Q: What chemical problem does this site pose for a binder?

A: The target, a quercetin dioxygenase-like cupin family protein from Actinoplanes, sets hydrophobic strand residues among histidines, arginines and exposed backbone. A binder has to cover the greasy parts without stranding those polar groups. Both the structures and the effects on binding discussed here are computed predictions, not measurements.

Q: The target sequence is: MEIVRPEPETLRQISHHGSVGLTAQALLRTGSVAMTVLRVAPGGEIGDHPALRDQTLLITEGAGQVRSGDGPWHDVIAGDAVRWAAGESHTTRSAPGLTAVAVEVA

The starting nanobody is: QWQLVESGGGLVQAGGSLRLSCTASGFTLSDYNVGWYRQTAGNEREWVAFILDDGRTFYADSVKGRFTISRDNAKNTVYLQMNSLKPEDTAVYYCAAVGFFLWGEWHWGQGTPVTVSS

Structure prediction before any mutation:
Amino acid sequence: MEIVRPEPETLRQISHHGSVGLTAQALLRTGSVAMTVLRVAPGGEIGDHPALRDQTLLITEGAGQVRSGDGPWHDVIAGDAVRWAAGESHTTRSAPGLTAVAVEVA
Amino acid sequence: QWQLVESGGGLVQAGGSLRLSCTASGFTLSDYNVGWYRQTAGNEREWVAFILDDGRTFYADSVKGRFTISRDNAKNTVYLQMNSLKPEDTAVYYCAAVGFFLWGEWHWGQGTPVTVSS
């Protein structure tokens, strides 16, 4: 049994795609599945980028907004899951801050 | 040691075409998902096109139907064919290689400037 506990000292800063206030840590990485915890600081953003595989974003804490491409923003809260198909461009932002788990499947 | 080197940028008239190349040395590019990005002064890099390690391709809406990404594994190279160029396509174009997982390590080139005059 292994416990993985994402703490401030283990979370890595992510600035890809113009992201602001984003930190991340891997929870699981295999040849077919990745699970990554993502933390968005208050006022932060995960900048627009394509899903390279089918992706599920599970919101575990906080609230924010998501959109597909240049489409309208949709509100999300803890307990919500957002699914994007491979090739779908998307953005996430959060005024209060949020924590989520991204799951990518080959 | 690994490198990505972009080439093929330059000055072109609106409606013209350019072909960008991204060649890897020190690693096998076919093991990676490869993207083209572009950046204008004072703005963040934006993605343009991706080709996955399994050959699937994706395009930003602003370039669909005009740009084509392709891969030549024998030359360890990825191409971006840019047709019907517009002044809005003026940017520095960057090649990036990333493994299976988007949140992993990224390898970036130095960029190749493209200017589209009206």
């Amino acid at each position: 049994m292994e416990i993985v506990r994402p703490e401030p000292e283990t979370l890595r800063q992510i600035s890809h795609h113009g992201s602001v206030g984003l930190t991340a840590q891997a929870l699981l990485r295999t040849g077919s599945v990745a699970m990554t915890v993502l933390r968005v600081a208050p006022g932060g953003e995960i900048g627009d980028h394509p899903a390279l595989r089918d992706q599920t974003l599970l919101i575990t804490e906080g609230a924010g907004q998501v959109r597909s491409g240049d489409g309208p923003w949709h509100d999300v809260i803890a307990g919500d899951a957002v699914r994007w198909a491979a090739g779908e461009s998307h953005t996430t932002r959060s005024a209060p801050g949020l924590t989520a788990v991204a799951v990518e499947v080959a | 040691q690994w490198q990505l080197v972009e080439s093929g940028g330059g000055l072109v008239q609106a409606g013209g075409s350019l072909r960008l190349s991204c060649t890897a040395s020190g690693f096998t590019l076919s093991d990676y998902n490869v993207g083209w990005y572009r950046q204008t002064a004072g703005n963040e890099r934006e993605w343009v096109a991706f080709i996955l390690d399994d050959g699937r391709t994706f395009y930003a809406d602003s370039v669909k139907g005009r740009f084509t990404i392709s891969r030549d594994n024998a030359k360890n190279t990825v191409y971006l064919q840019m047709n019907s160029l517009k002044p809005e396509d003026t940017a520095v174009y960057y090649c990036a290689a990333v493994g299976f997982f988007l949140w992993g390590e990224w390898h970036w080139g130095q960029g190749t400037p493209v200017t589209v005059s009206s």

How do they meet?

A: With each chain numbered sequentially, not by an antibody scheme, the binder's CDR3 presents F100, F101, L102, W103 and W106. CDR1 and CDR2 gather around target L52 and R53, and framework residues extend the contact. Each round makes one replacement in the working design, meaning the best so far.

Q: Where does the F100->R variant, changed in CDR3, land relative to the starting design?

A: Above it in the prediction, so it becomes the working design. Phenylalanine lies against target S32, R53, V105 and A106. Arginine keeps the A106 contact, hydrogen-bonds to the backbone of target G31, and bonds to R53 through its own backbone. Binder D54 also gains a salt bridge to target R53. These polar links seem to outweigh bringing two positive charges together.

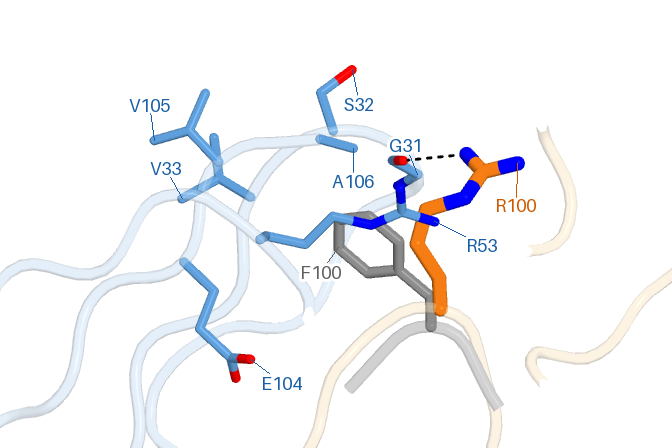
F100->R near target G31, R53 and A106, with the old side chain gray, the new one orange and target residues blue. These views use one predicted model apiece and draw its polar contacts as dashes; the discussion ignores those that don't recur across predictions.

Q: Were the binder to carry F101->R next door, how would it fare?

A: Likely far worse than the working design. F101 touches target G31 through A34, plus R53, E104 and A106. The arginine variant cannot be placed reliably on the target, so there are no new contacts to interpret.

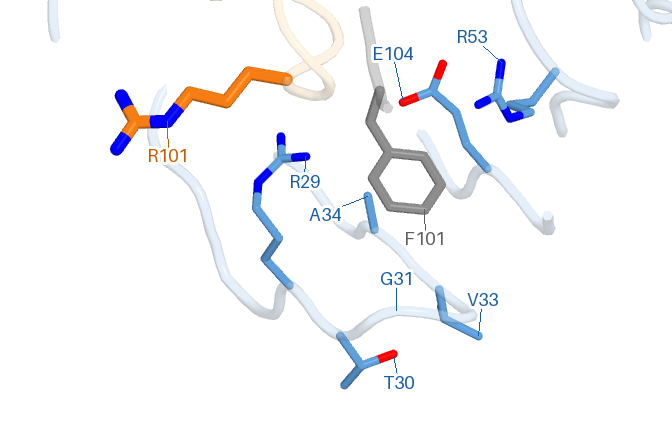
F101->R with target R29, A34, R53 and E104.

Q: Does N33->Y, in CDR1, make the binder bind better?

A: No, predicted binding is far worse. Asparagine only grazes target L52 and R53, while tyrosine rests on the first and hydrogen-bonds to the second. But binder D54 loses its salt bridge to target R53, and binder Y37 its hydrogen bond to target H17. The larger ring may gain its contacts at its neighbours' expense.

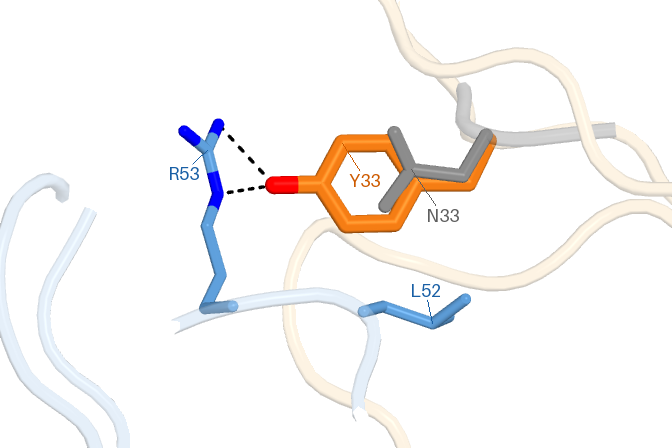
N33->Y beside target L52 and R53.

Q: Where does L52->P, in the binder's CDR2, land?

A: Far below the working design, as modelled. The binder's leucine leans on the target's own L52, whereas proline merely brushes target R53. Binder D54 and R100 also lose their bonds to R53. Proline removes a hydrophobic contact and restricts the backbone, and either could contribute.

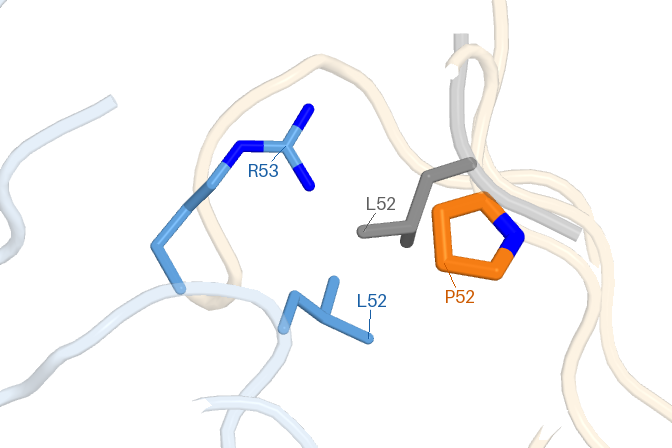
Binder L52->P beside target L52 and R53.

Q: How would the binder fare with L102->F in CDR3?

A: Likely far better, and this replacement joins R100 in the working design. Leucine touches target H49 and L52, with a backbone hydrogen bond to target E104. Phenylalanine keeps all of that and also reaches target H16 and H17. A broad, flat ring probably fills this histidine-lined space more fully than a branched chain does.

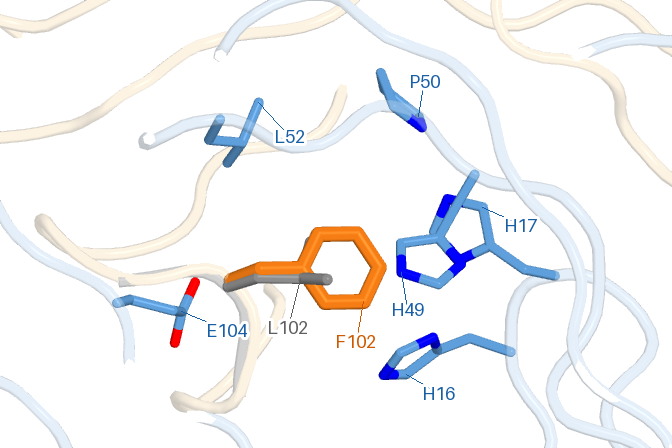
L102->F among target H16, H17, H49, L52 and E104.

Q: Does D53->P, in CDR2, improve binding?

A: No, it is expected to bind worse. Aspartate forms a salt bridge with target R53, which proline hardly reaches, and the bridge from binder D54 disappears too. That suggests the acidic pair helps hold the target's arginine.

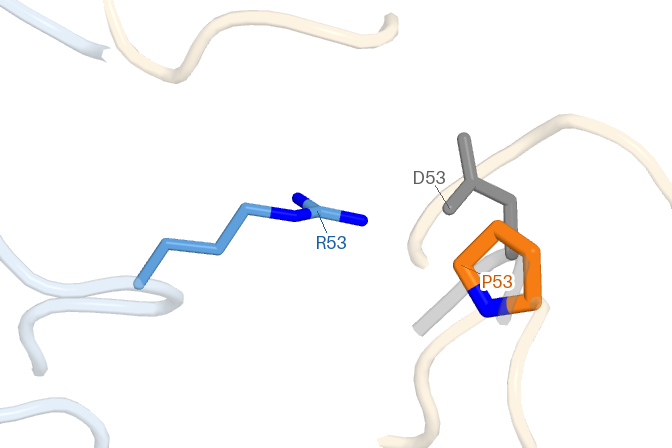
Binder D53->P beside target R53.

Q: Where does R100->F land, restoring the original residue now that F102 is present?

A: Below the working design in the prediction, so R100 stays. Phenylalanine spreads over target S32, V33, A34, R53, V105 and A106, but gives up the hydrogen bonds to G31 and R53, and binder D54 loses its bridge. The polar network appears to be worth more with either leucine or phenylalanine at binder position 102.

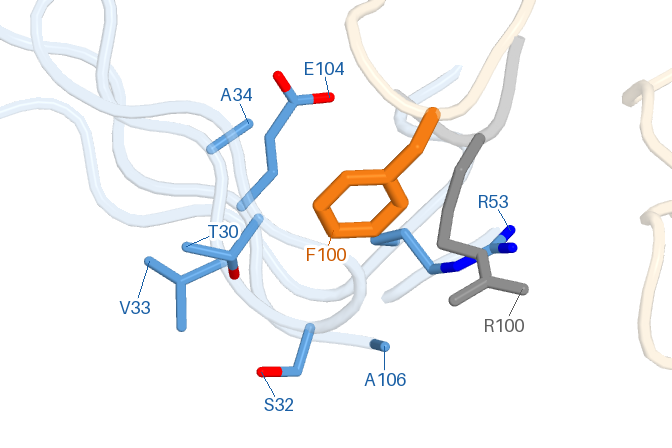
R100->F near target S32, V33, A34, R53 and A106.

Q: Were CDR3 to carry G104->Y, how would the binder fare?

A: Likely far worse. Glycine makes only glancing contact with target R12 and R29. Tyrosine reaches target A26, R29 and T36, hydrogen-bonding to T36. However, backbone hydrogen bonds from binder R100 to target R53 and from binder W103 to target R29 are lost. Fitting the ring in may push the loop out of position.

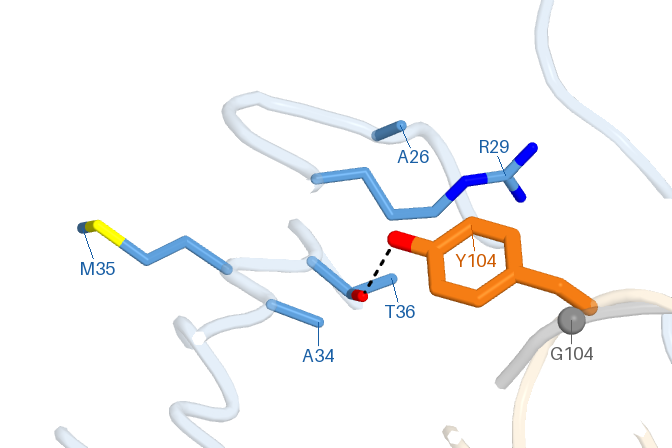
G104->Y near target A26, R29 and T36.

Q: Does W106->N, further along CDR3, strengthen binding?

A: No, computed binding is much worse. Tryptophan covers target H16 and H17, while asparagine offers just a hydrogen bond to H16. Binder W108 picks up contact with that histidine, but binder W47 loses its hydrogen bond to target S89. A small amide seems a poor substitute for an aromatic face here.

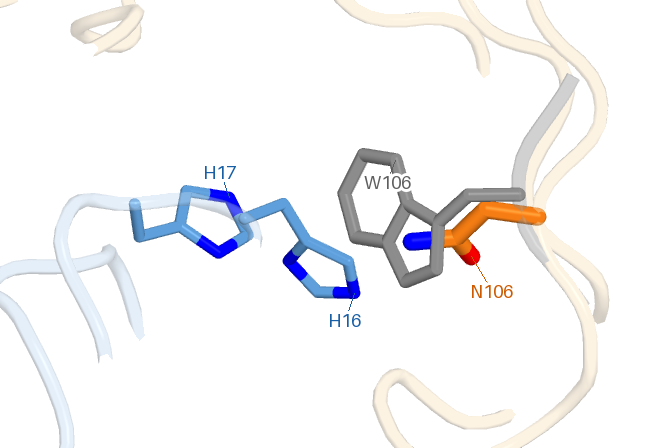
W106->N beside target H16 and H17.

Q: Where does F102->N land relative to the working design?

A: Far below it, by prediction. Asparagine retains the contact with target L52 and the backbone bond to target E104, and it hydrogen-bonds to target H49. It does not reach target H16 or H17 as the ring does. Although histidines can hydrogen-bond, this group apparently rewards being covered more.

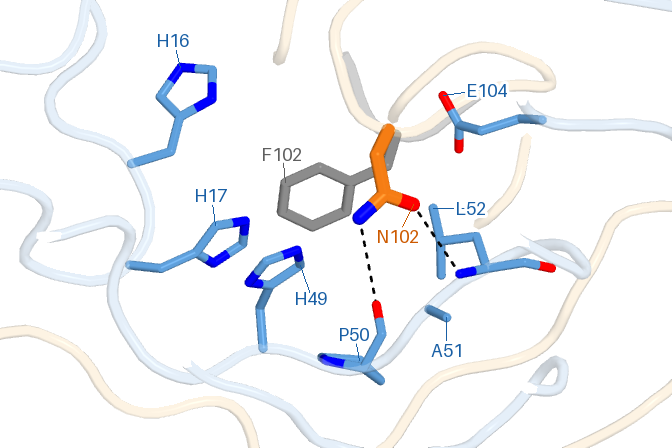
F102->N among target H16, H17, H49, L52 and E104.

Q: How would the binder fare with N33->D?

A: Likely worse than the working design. Aspartate keeps asparagine's contact with target L52 and adds a salt bridge to target R53. Meanwhile, binder D54 loses its bridge to that arginine, binder F101 loses touch with it, and the hydrogen bond from binder W47 to target S89 goes. The new acid may simply compete for a partner that is already served.

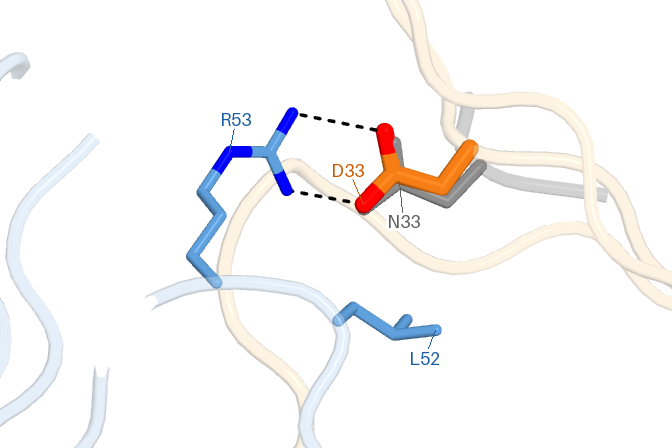
N33->D beside target L52 and R53.

Q: With F102 now in place, does F101->R help binding?

A: No, predicted binding is again far worse. Phenylalanine contacts target S32, V33, A34, R53, E104 and A106. Of these, arginine keeps only A34, and it settles against the positive target R29. Binder D54 and R100 also lose their bonds to target R53. Lost packing and charge repulsion are both plausible causes.

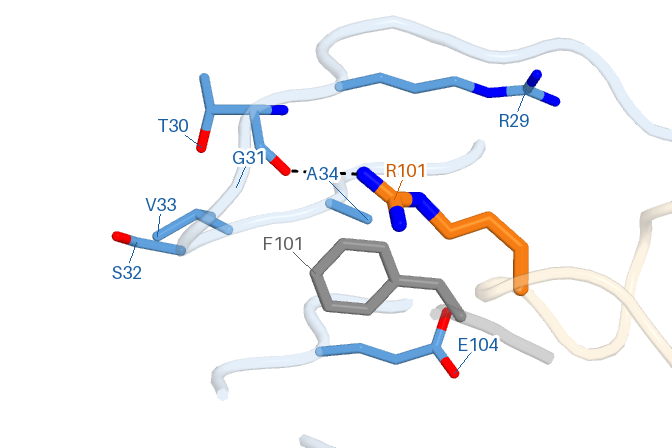
F101->R near target R29, S32, V33, A34 and E104.

Q: Where does the F102->P variant land?

A: Far below the working design, as computed. Proline touches target E104 but abandons the ring's contacts with target H16, H17, H49 and L52. The backbone hydrogen bond to E104 goes too, consistent with proline having no amide hydrogen. Binder W103 gains a bond to that glutamate, evidently too little to compensate.

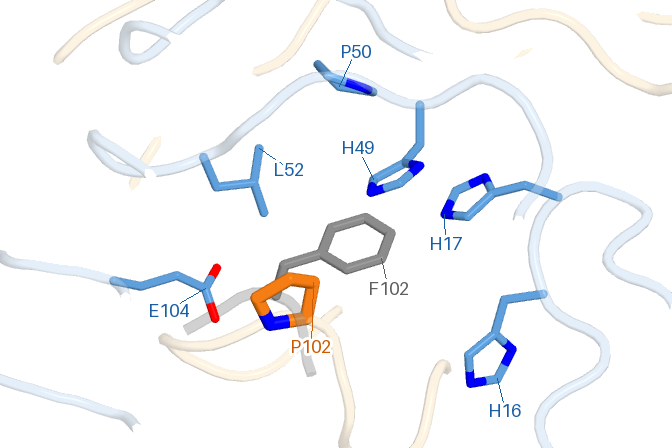
F102->P with target H16, H17, H49, L52 and E104.

Q: Were the binder to carry G104->D, how would it fare?

A: Likely better, and D104 is carried forward with R100 and F102. Where glycine scarcely meets target R12 and R29, aspartate forms a salt bridge with R29. Binder N33 gains a hydrogen bond to target R53. Binder W103 gains target I14, though it loses target H49 and its backbone bond to R29. Tyrosine here costs that bond too, so the difference may lie in aspartate's complementary charge and smaller size.

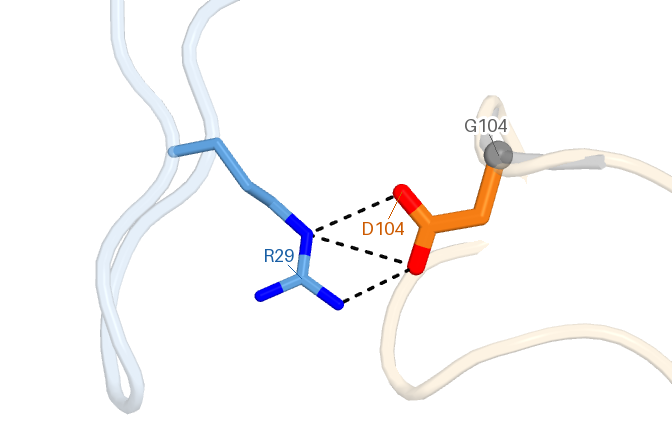
G104->D beside target R29.

Q: Does N33->Y improve binding on this new background?

A: No, it is still predicted to bind far worse. Asparagine now touches target L52 and hydrogen-bonds to target R53, so tyrosine adds only some packing against R53. Binder D54 again loses its bridge, and binder W103 loses target I14. Extra bulk seems to disturb the arrangement around the arginine.

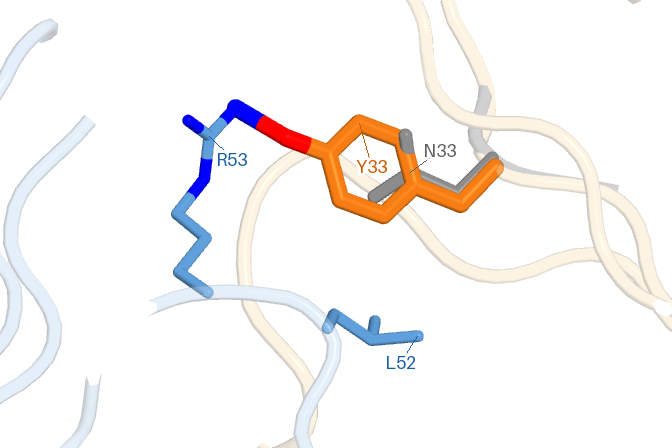
N33->Y with target L52 and R53.

Q: Where does F101->Y land?

A: About on par in the prediction, so the working design keeps F101. Tyrosine preserves the ring contacts with target R29, V33, A34, E104 and A106, and adds hydrogen bonds to the target backbone from T30 through V33, while packing against S32 and R53 lapses. The new bonds may only repay the cost of taking a hydroxyl out of water.

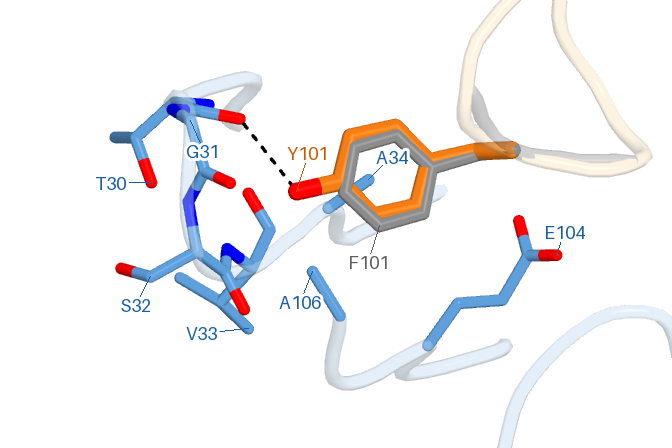
F101->Y beside target T30, G31, S32, V33 and A34.

Q: How would the binder fare with F102->G?

A: Likely worse, so F102 stays. Glycine keeps the backbone bond to target E104 but has no side chain to meet target H16, H17, H49 or L52. The drop is milder than with asparagine or proline, which the contacts do not fully explain, and those comparisons use a design without binder D104.

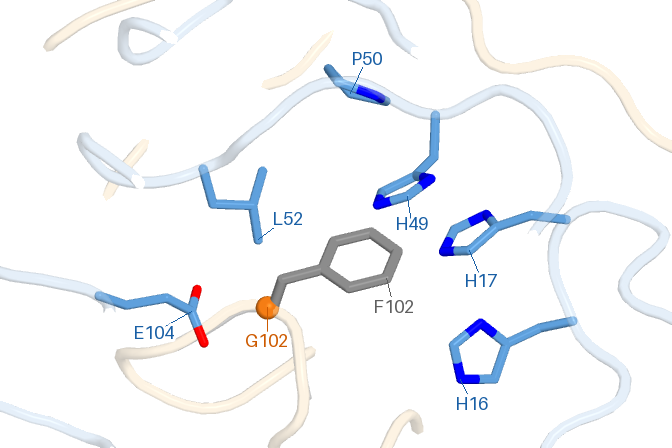
F102->G among target H16, H17, H49, L52 and E104.

Q: Which design comes out best overall?

A: The one carrying F100->R, L102->F and G104->D, all in CDR3. It is predicted to bind far better than the start, with a confidently modelled interface. Its sequence is: QWQLVESGGGLVQAGGSLRLSCTASGFTLSDYNVGWYRQTAGNEREWVAFILDDGRTFYADSVKGRFTISRDNAKNTVYLQMNSLKPEDTAVYYCAAVGRFFWDEWHWGQGTPVTVSS

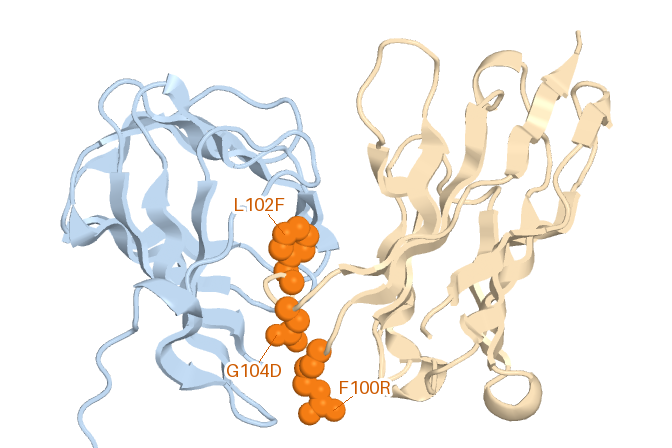
The whole final complex, with the target pale blue, the binder pale orange, and binder R100, F102 and D104 as orange spheres.

Q: What does this target want from a binder?

A: The predictions favor an aromatic CDR3 with well-placed charges. Binder position 101 takes phenylalanine or tyrosine against target V33 and A34, while binder F102 and W106 cover the histidines. Binder W103 lies against target L22, T36, L38 and I46, though no replacement tests it.

Around those rings, they favor arginine at binder 100 to reach the target backbone, aspartate at binder 104 for target R29, and binder D53 and D54 for target R53. Nearby, binder N33 and L52 fare best unchanged.

They disfavor proline at binder 52, 53 or 102, tyrosine at 33 or 104, another acid at 33, arginine at 101, and small residues in place of the rings at 102 or 106. A new hydrogen bond or salt bridge has to be weighed against the contacts it displaces, especially around target R53.